# Substitutions in a nanobody against a bulb-type lectin domain

The target is a bulb-type lectin domain-containing protein from Percomorphaceae: MSKSFISTNQELRRGDSLVSNNGDCKAVFQDDGNFVLYMLIPVSKWIPVWASNTVGPNPYRLILQADTNLVIYDKTYNPVWASGNYDPKGGHQRMRLTLTDDAKLQVEDDAKPIWCNGCRL

The starting binder is a nanobody (VHH) of 117 residues: QVQLVESGGGLVQAGDSLRLSCAASGRTDGVLFMGWFRQAPGKERERVASIILRVGVTDYADSVKGRFTISRDNAKRTLYLQMNTLKPEDTAVYYCAARDSSRREYWGQGTQVTVSS

Predicted starting complex, target first:
């Protein structure tokens, strides 16, 4: 069963994906190390609409952290990409990274959006 | 209900340019995708160019890259396809299409483009 979100401290690994509730969008952590959001268009074609631009051998896991940052790490926990949101106090336990039906990839803190992939909140 | 009306087709010579227009009306605020598709006689309908409206991402079929440009005038709610260096292989009925957030697809009636050698 595909899911449209992950929660605080959960992660995606290479080969994992999110699928929006209506099935029209998918965000894939690809085997090439890139994290790519696709949208389905007519004639059953997927086109890319956003990417982390992290192609390479090192990107390994994407984590939604309790400091509100969304981070891609290598196997030794060196960051290779981040959303850049950051609360140094941490402790945010009710967060989601959600893929919406209208091609938004967004971080929600207690259901309030705080970051998205180039969209306005 | 979104209504799409294409215009700008016609008969031209190889090497010429044409600009197609697609006027959108109705409840367009929920439209996520717009694009141009074409169908030549005896062939399947194919994607020509597309735009994802929220982010402005465009995509083109390989056969038209560098020759065709999709663009949009948000104020007029009009999608354009600028077709340069036309070839006889571009001969087709060109359709404007849209998809909204409820997965509804809307198609125009099409406009004929004929490119003679």
């Amino acid at each position: 069963m595909s899911k449209s979100f992950i929660s605080t401290n959960q992660e995606l690994r290479r080969g994992d994906s999110l699928v929006s509730n209506n099935g029209d969008c998918k965000a894939v952590f690809q085997d090439d190390g890139n994290f790519v959001l696709y949208m389905l268009i007519p004639v059953s074609k997927w086109i890319p609409v956003w990417a982390s631009n992290t192609v390479g051998p090192n990107p390994y896991r994407l984590i939604l952290q309790a400091d509100t940052n969304l981070v891609i790490y290598d196997k030794t926990y060196n960051p290779v990409w981040a959303s850049g949101n950051y609360d140094p106090k941490g402790g945010h336990q009710r967060m989601r990274l959600t893929l919406t039906d209208d091609a938004k990839l967004q971080v929600e803190d207690d259901a309030k959006p705080i970051w998205c992939n180039g969209c306005r909140l | 209900q979104v209504q799409l009306v294409e215009s700008g087709g016609g008969l031209v010579q190889a090497g010429d340019s044409l600009r197609l227009s697609c006027a959108a009306s109705g409840r367009t605020d929920g439209v996520l995708f717009m694009g141009w598709f074409r169908q030549a006689p005896g062939k399947e309908r194919e994607r020509v160019a597309s735009i994802i409206l929220r982010v402005g991402v465009t995509d083109y079929a390989d056969s038209v890259k560098g020759r065709f440009t999709i663009s949009r005038d948000n104020a007029k709610r009009t999608l354009y396809l600028q077709m340069n260096t036309l070839k006889p292989e571009d001969t087709a009925v060109y359709y404007c299409a849209a998809r909204d957030s409820s997965r509804r697809e809307y198609w125009g009636q099409g406009t004929q483009v004929t490119v003679s050698s």

The site on the target includes a nonpolar stretch, M39, L40, I41, P42 and V43, together with I47 and V49. It also offers polar N22, acidic D24, D101 and D102 in loops, and basic K45 and K104 in strands.

All structures, and all verdicts on binding, are computed rather than measured. Numbering runs sequentially along each chain and follows no antibody scheme. Each design makes one substitution in the template, the best design so far, and is compared with it.

## Design 1: R54->E

Does R54->E, in CDR2, damage binding to the target?

Prediction: It doesn't; computed binding improves. The binder's R54 rests against target K104, pairing two positive side chains. Glutamate turns that contact into a salt bridge and also touches target D102. The new attraction probably outweighs both the like charge of D102 and the loss of a hydrogen bond from binder R99 to the target's L40 backbone. This design becomes the template.

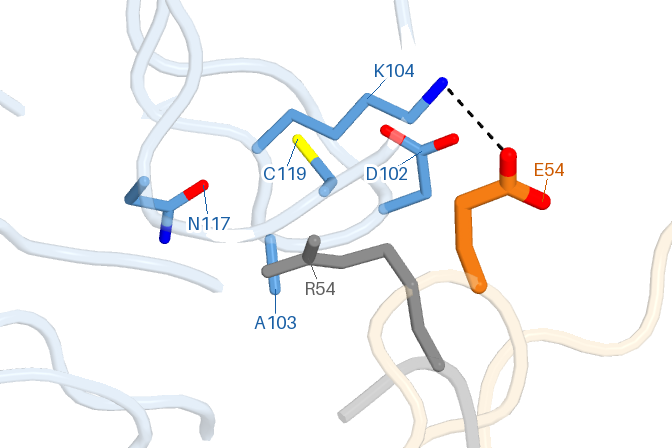
R54->E near target D102, A103 and K104, with the old side chain gray, the new one orange and target residues blue. Each close-up shows one of several predicted models, with close polar atoms joined by dashes; the text goes by what most predictions agree on, which may be fewer bonds.

## Design 2: R99->Y

Gain, loss or no change from R99->Y in CDR3?

Prediction: A large loss. In the template, R99 forms a salt bridge with target D24, which neutral tyrosine cannot do. The variant cannot be placed reliably on the target, so the missing charge and the bulky ring are only plausible causes. R99 stays.

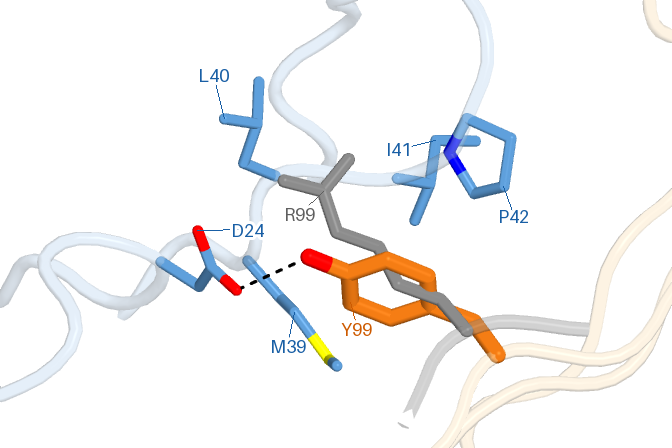
R99->Y with target D24, L40 and P42.

## Design 3: R103->A

Which tag fits the R103->A variant in CDR3: better, worse or tie?

Prediction: Tie. The binder's R103 lies against target N22 and D24, with a hydrogen bond to the N22 backbone and a salt bridge to D24. Alanine only grazes D24. Arginine's bonds apparently bring little net benefit, perhaps because they only repay the cost of ordering it and stripping away its water. The template is unchanged.

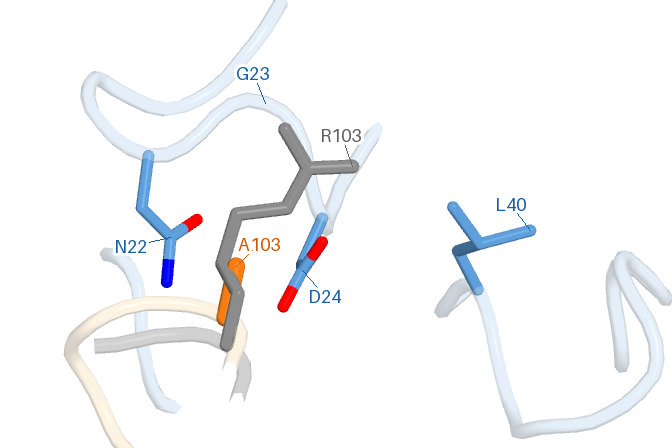
R103->A beside target N22, G23 and D24.

## Design 4: S101->T

Which word suits the binding of the S101->T variant in CDR3: stronger or weaker?

Prediction: Weaker. The backbone of binder S101 hydrogen-bonds to target N22, whereas threonine hardly meets that residue. Its extra methyl group branches close to the backbone and may shift the loop. Binder R99 regains its bond to the target's L40 backbone, apparently without compensating. S101 stays.

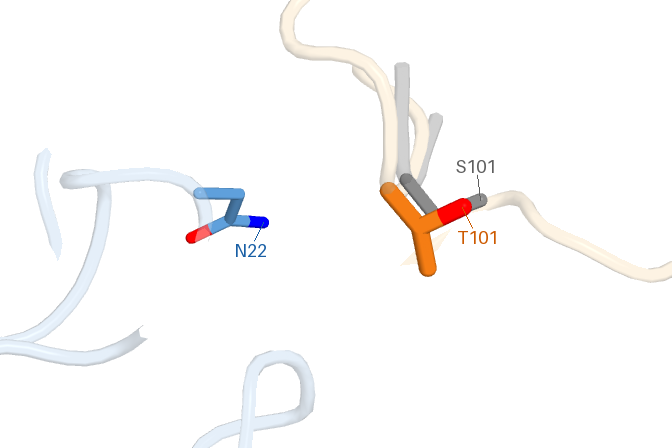
S101->T beside target N22.

## Design 5: R103->K

Following R103->K, how does the binder compare with the template?

Prediction: It is expected to bind better. Lysine keeps the hydrogen bond to the target's N22 backbone and still touches D24, but gives up the salt bridge and the packing against N22. Meanwhile, binder R99 gains contact with target P42. The alanine tie already suggests that this salt bridge is dispensable. Lysine may let CDR3 settle more favorably, though the contacts do not fully explain the gain. K103 joins E54 in the template.

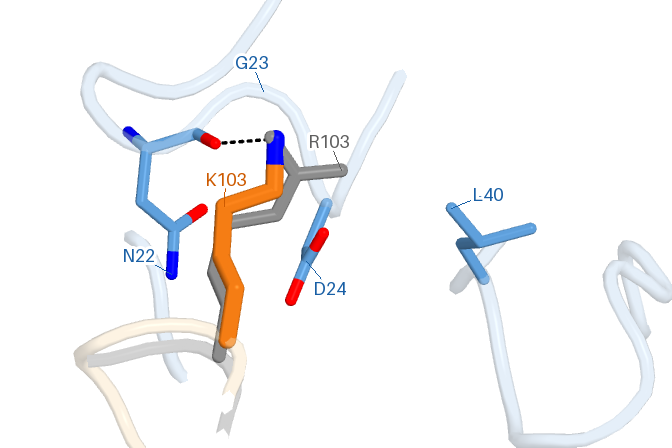
R103->K with target N22, D24 and L40.

## Design 6: S101->T

With K103 in the binder, is S101->T likely to harm binding?

Prediction: Yes, likely very harmful. The backbone hydrogen bond to target N22 again gives way to a glancing contact, and the binder's framework W107 also loses touch with target V43. The disturbance may therefore spread beyond the substituted position. The template keeps serine.

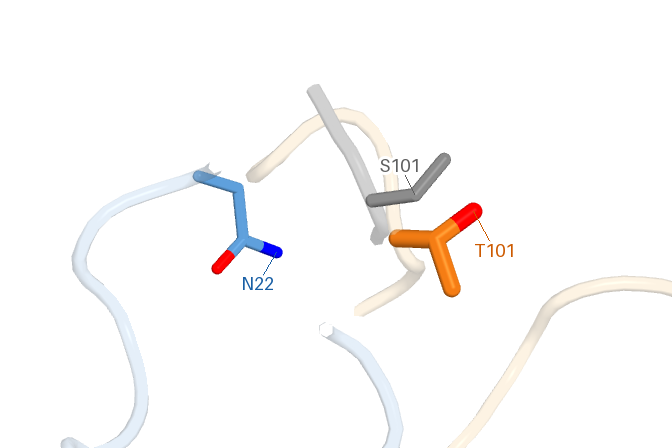
S101->T and the target's N22.

## Design 7: I52->W

Does I52->W, in CDR2, damage binding?

Prediction: It does; modelled binding suffers badly. The binder's I52 sits against target M39 and V49. Tryptophan keeps both contacts and adds target I41, but binder E54 loses its packing and salt bridge with target K104, and binder R47 loses its packing with target K45. The large ring probably displaces its neighbors, a cost that a restored bond from binder R99 to the target's L40 backbone does not cover. I52 stays.

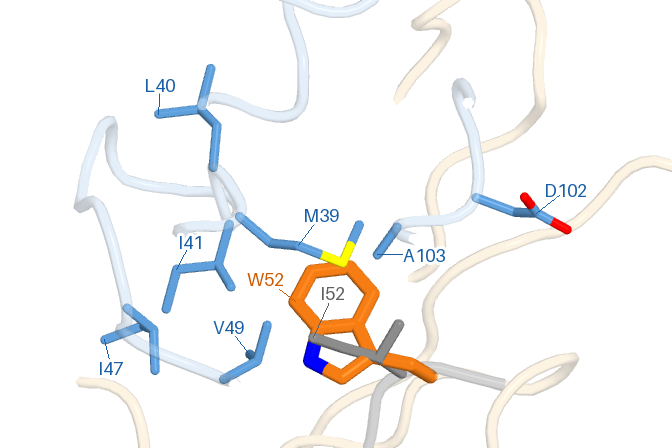
I52->W among target M39, I41, I47 and V49.

## Design 8: E105->L

Gain, loss or no change from E105->L in CDR3?

Prediction: A large loss. The binder's E105 leans on target P42, whose nonpolar ring might seem a natural partner for leucine. Yet no dependable bound arrangement emerges, so there are no new contacts to explain the result. Glutamate may do more than touch proline, and the template retains it.

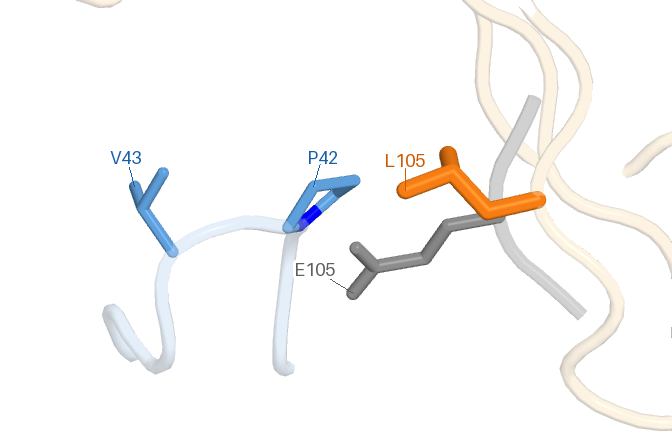
E105->L near target P42 and V43.

## Design 9: L32->Q

Is the L32->Q variant in CDR1 best tagged better, worse or tie?

Prediction: Worse. The binder's L32 spans target M39, D101 and D102, while glutamine reaches only D102. Binder W107 also parts from target V43. A flexible, polar side chain seems to fill this space less well than leucine, which stays.

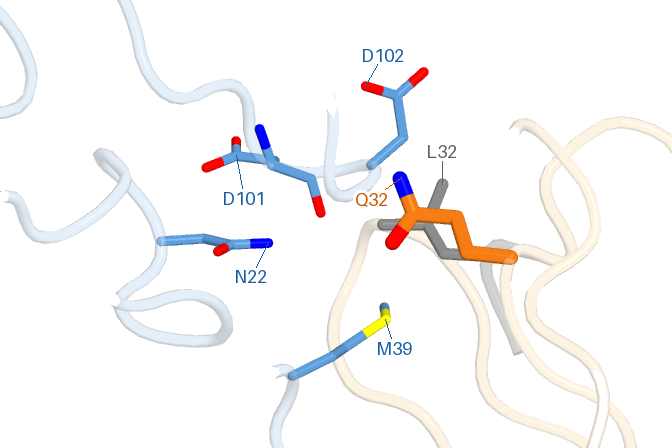
L32->Q with target M39, D101 and D102.

## Design 10: L32->F

Stronger or weaker: which describes binding after L32->F?

Prediction: Weaker. Phenylalanine keeps leucine's contacts with target D101 and D102 but misses M39, and binder W107 again loses target V43. Since both a polar and an aromatic replacement fall short, leucine's size and shape probably matter beyond its nonpolar character. The substitution is not kept.

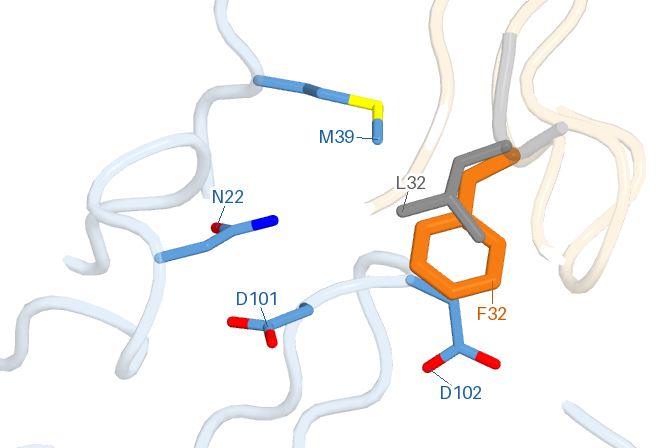
L32->F with target M39, D101 and D102.

## Design 11: E105->V

Following E105->V, how does binding compare with the template's?

Prediction: The variant is computed to bind far worse. Valine touches target P42, as glutamate does, but the surrounding contacts rearrange. Binder R99 leaves target P42, binder S101 loses its bond to target N22, and binder W107 leaves target V43. In exchange, R99 bonds to the target's L40 backbone and binder K103 presses against N22. Glutamate may help hold CDR3 in shape, which would also fit the leucine result. E105 stays.

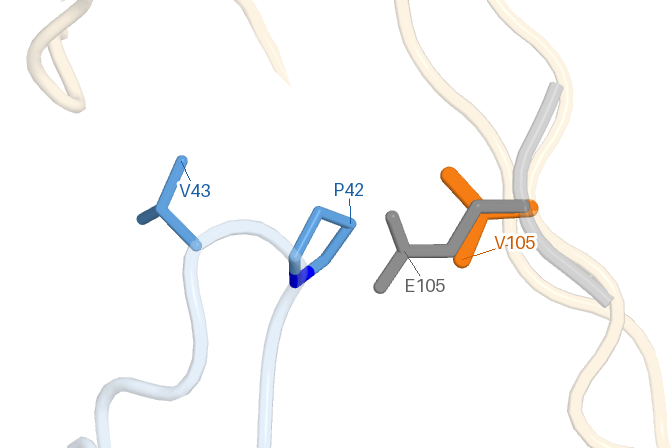
E105->V near target P42 and V43.

## Design 12: E105->R

Is E105->R likely to be harmful to binding?

Prediction: Yes, likely very harmful. Arginine reverses the charge beside target P42, and the variant's position on the target is too uncertain to read contacts from. With nonpolar and positive replacements all faring poorly, glutamate's negative charge may be what matters, perhaps by balancing the basic residues of CDR3. The template stands.

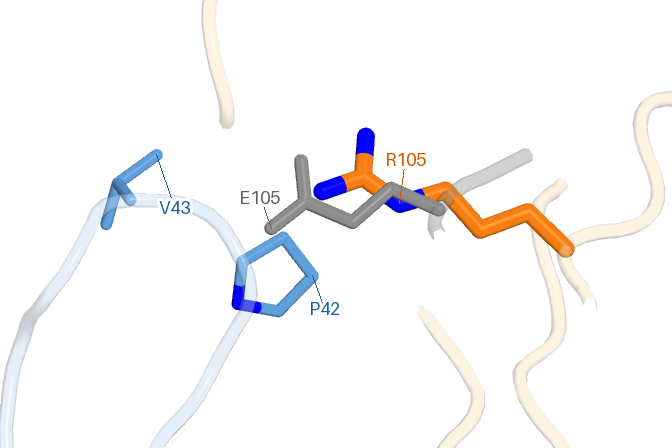
E105->R near target P42 and V43.

## Design 13: R99->K

Does R99->K damage binding to the target?

Prediction: It doesn't; predicted binding improves. Lysine preserves arginine's salt bridge with target D24 and its contact with P42, and adds a hydrogen bond to the L40 backbone. Binder K103 now forms a salt bridge with D24 too. Unlike tyrosine, lysine retains the positive charge, and its compact tip may fit more easily than arginine's broad one. K99 enters the template.

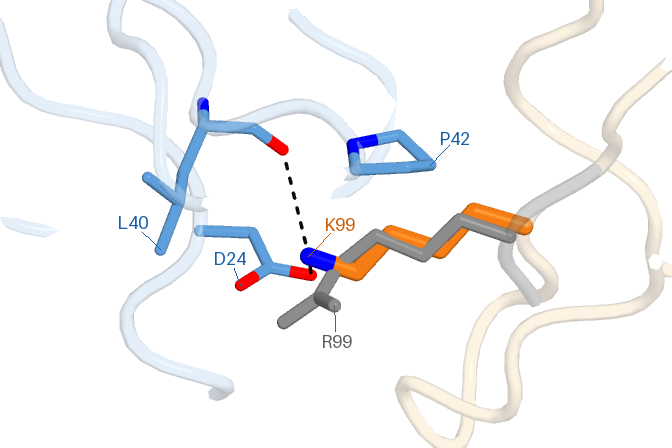
R99->K with target D24, L40 and P42.

## Design 14: S101->T

With lysines at binder positions 99 and 103, does S101->T bring a gain, a loss or no change?

Prediction: A loss. Threonine again forfeits the backbone hydrogen bond and only brushes target N22. Farther away, binder L32 separates from target D101, and binder E54 from target D102, suggesting a shift in how the nanobody sits. S101 stays.

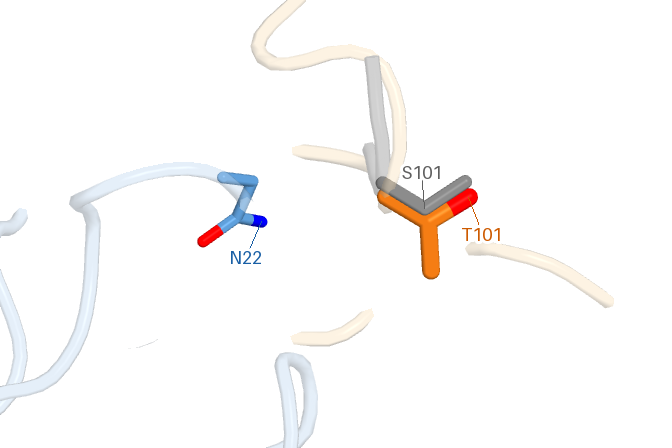
S101->T next to target N22.

## Design 15: F33->Y

Which tag belongs on the F33->Y variant in CDR1: better, worse or tie?

Prediction: Better. Both rings lie against target I41 and P42, and tyrosine's hydroxyl shows no hydrogen bond to the target. The new contact is elsewhere, between binder V55 and target K104. A subtle repositioning may be responsible, as the ring's own contacts do not explain the gain. Y33 is carried forward.

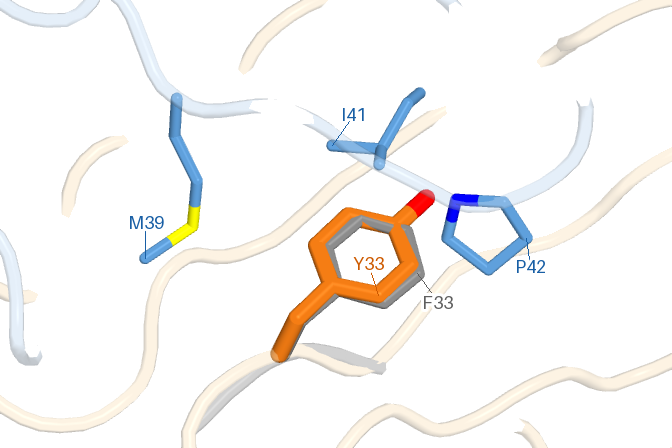
F33->Y with target M39, I41 and P42.

## Design 16: K103->R

Is binding stronger or weaker with K103->R?

Prediction: Neither; about equal. Both residues hydrogen-bond to the target's N22 backbone and form a salt bridge with D24, and arginine adds some packing against N22. Lysine's earlier advantage thus seems to depend on the rest of the binder, which now includes K99 and Y33. The template keeps K103.

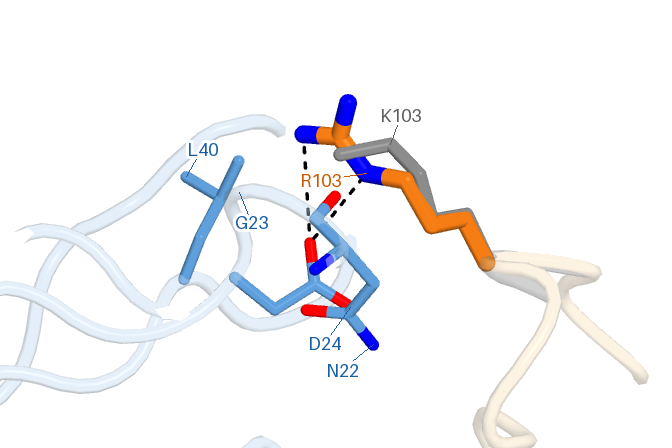
K103->R beside target N22, G23 and D24.

## Design 17: S101->T

Following S101->T in the template that carries Y33, how does the binder compare?

Prediction: It is expected to bind worse. The backbone hydrogen bond to target N22 once more dwindles to a faint contact. Binder L32 trades target D101 for M39, and binder V55 loses target K104. These distant effects vary between templates, while the N22 bond disappears every time, making it the likeliest common cause. S101 stays.

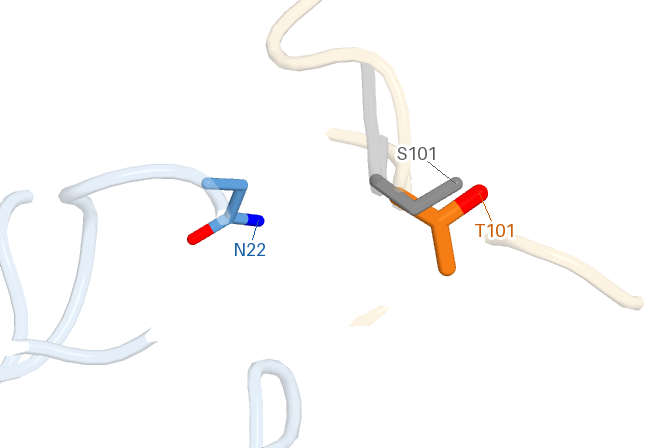
S101->T alongside target N22.

## The resulting design

The best design overall comes from design 15 and combines F33->Y, R54->E, R99->K and R103->K. It is predicted to bind far better than the starting nanobody, and its interface is modelled with confidence.

Its sequence is: QVQLVESGGGLVQAGDSLRLSCAASGRTDGVLYMGWFRQAPGKERERVASIILEVGVTDYADSVKGRFTISRDNAKRTLYLQMNTLKPEDTAVYYCAAKDSSKREYWGQGTQVTVSS

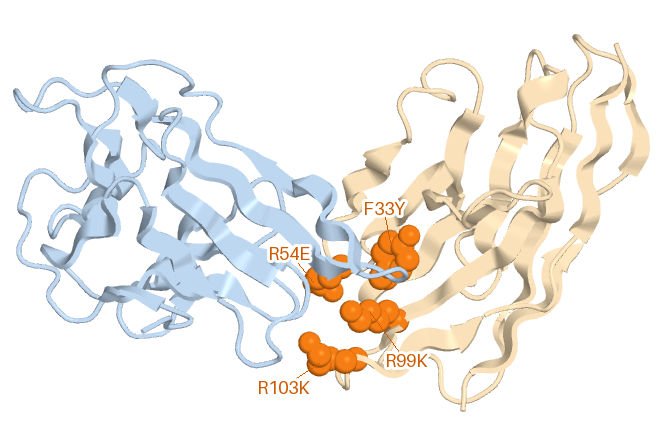
The whole final complex, with the target pale blue, the binder pale orange and the side chains that differ from the start as orange spheres.

## What this target wants from a binder

The predictions favor a nonpolar center flanked by well-matched charges. The binder's aromatic Y33, F37 and W107 cover the target's I41, P42 and V43, with tyrosine preferred to phenylalanine at 33. Binder I52 and V57 meet target V49, and I52 also reaches M39. Binder F37, V57 and W107 are never varied, so their roles rest on modelled contacts alone.

Among the charges, the predictions favor glutamate at binder position 54, opposite target K104, and lysine at 99, where it reaches both target D24 and the L40 backbone. Binder position 103 is more forgiving: lysine beats arginine in one template and ties with it in another, and even alanine matches arginine where tried.

They also favor keeping the binder's serine at 101 for its backbone bond to target N22, leucine at 32 beside target D101 and D102, and glutamate at 105 against target P42. The binder substitutions they argue against are threonine at 101, glutamine or phenylalanine at 32, tryptophan at 52, tyrosine at 99, and leucine, valine or arginine at 105. Even beside a nonpolar patch, a larger or greasier side chain can be predicted to weaken binding, probably by unsettling its neighbors' contacts.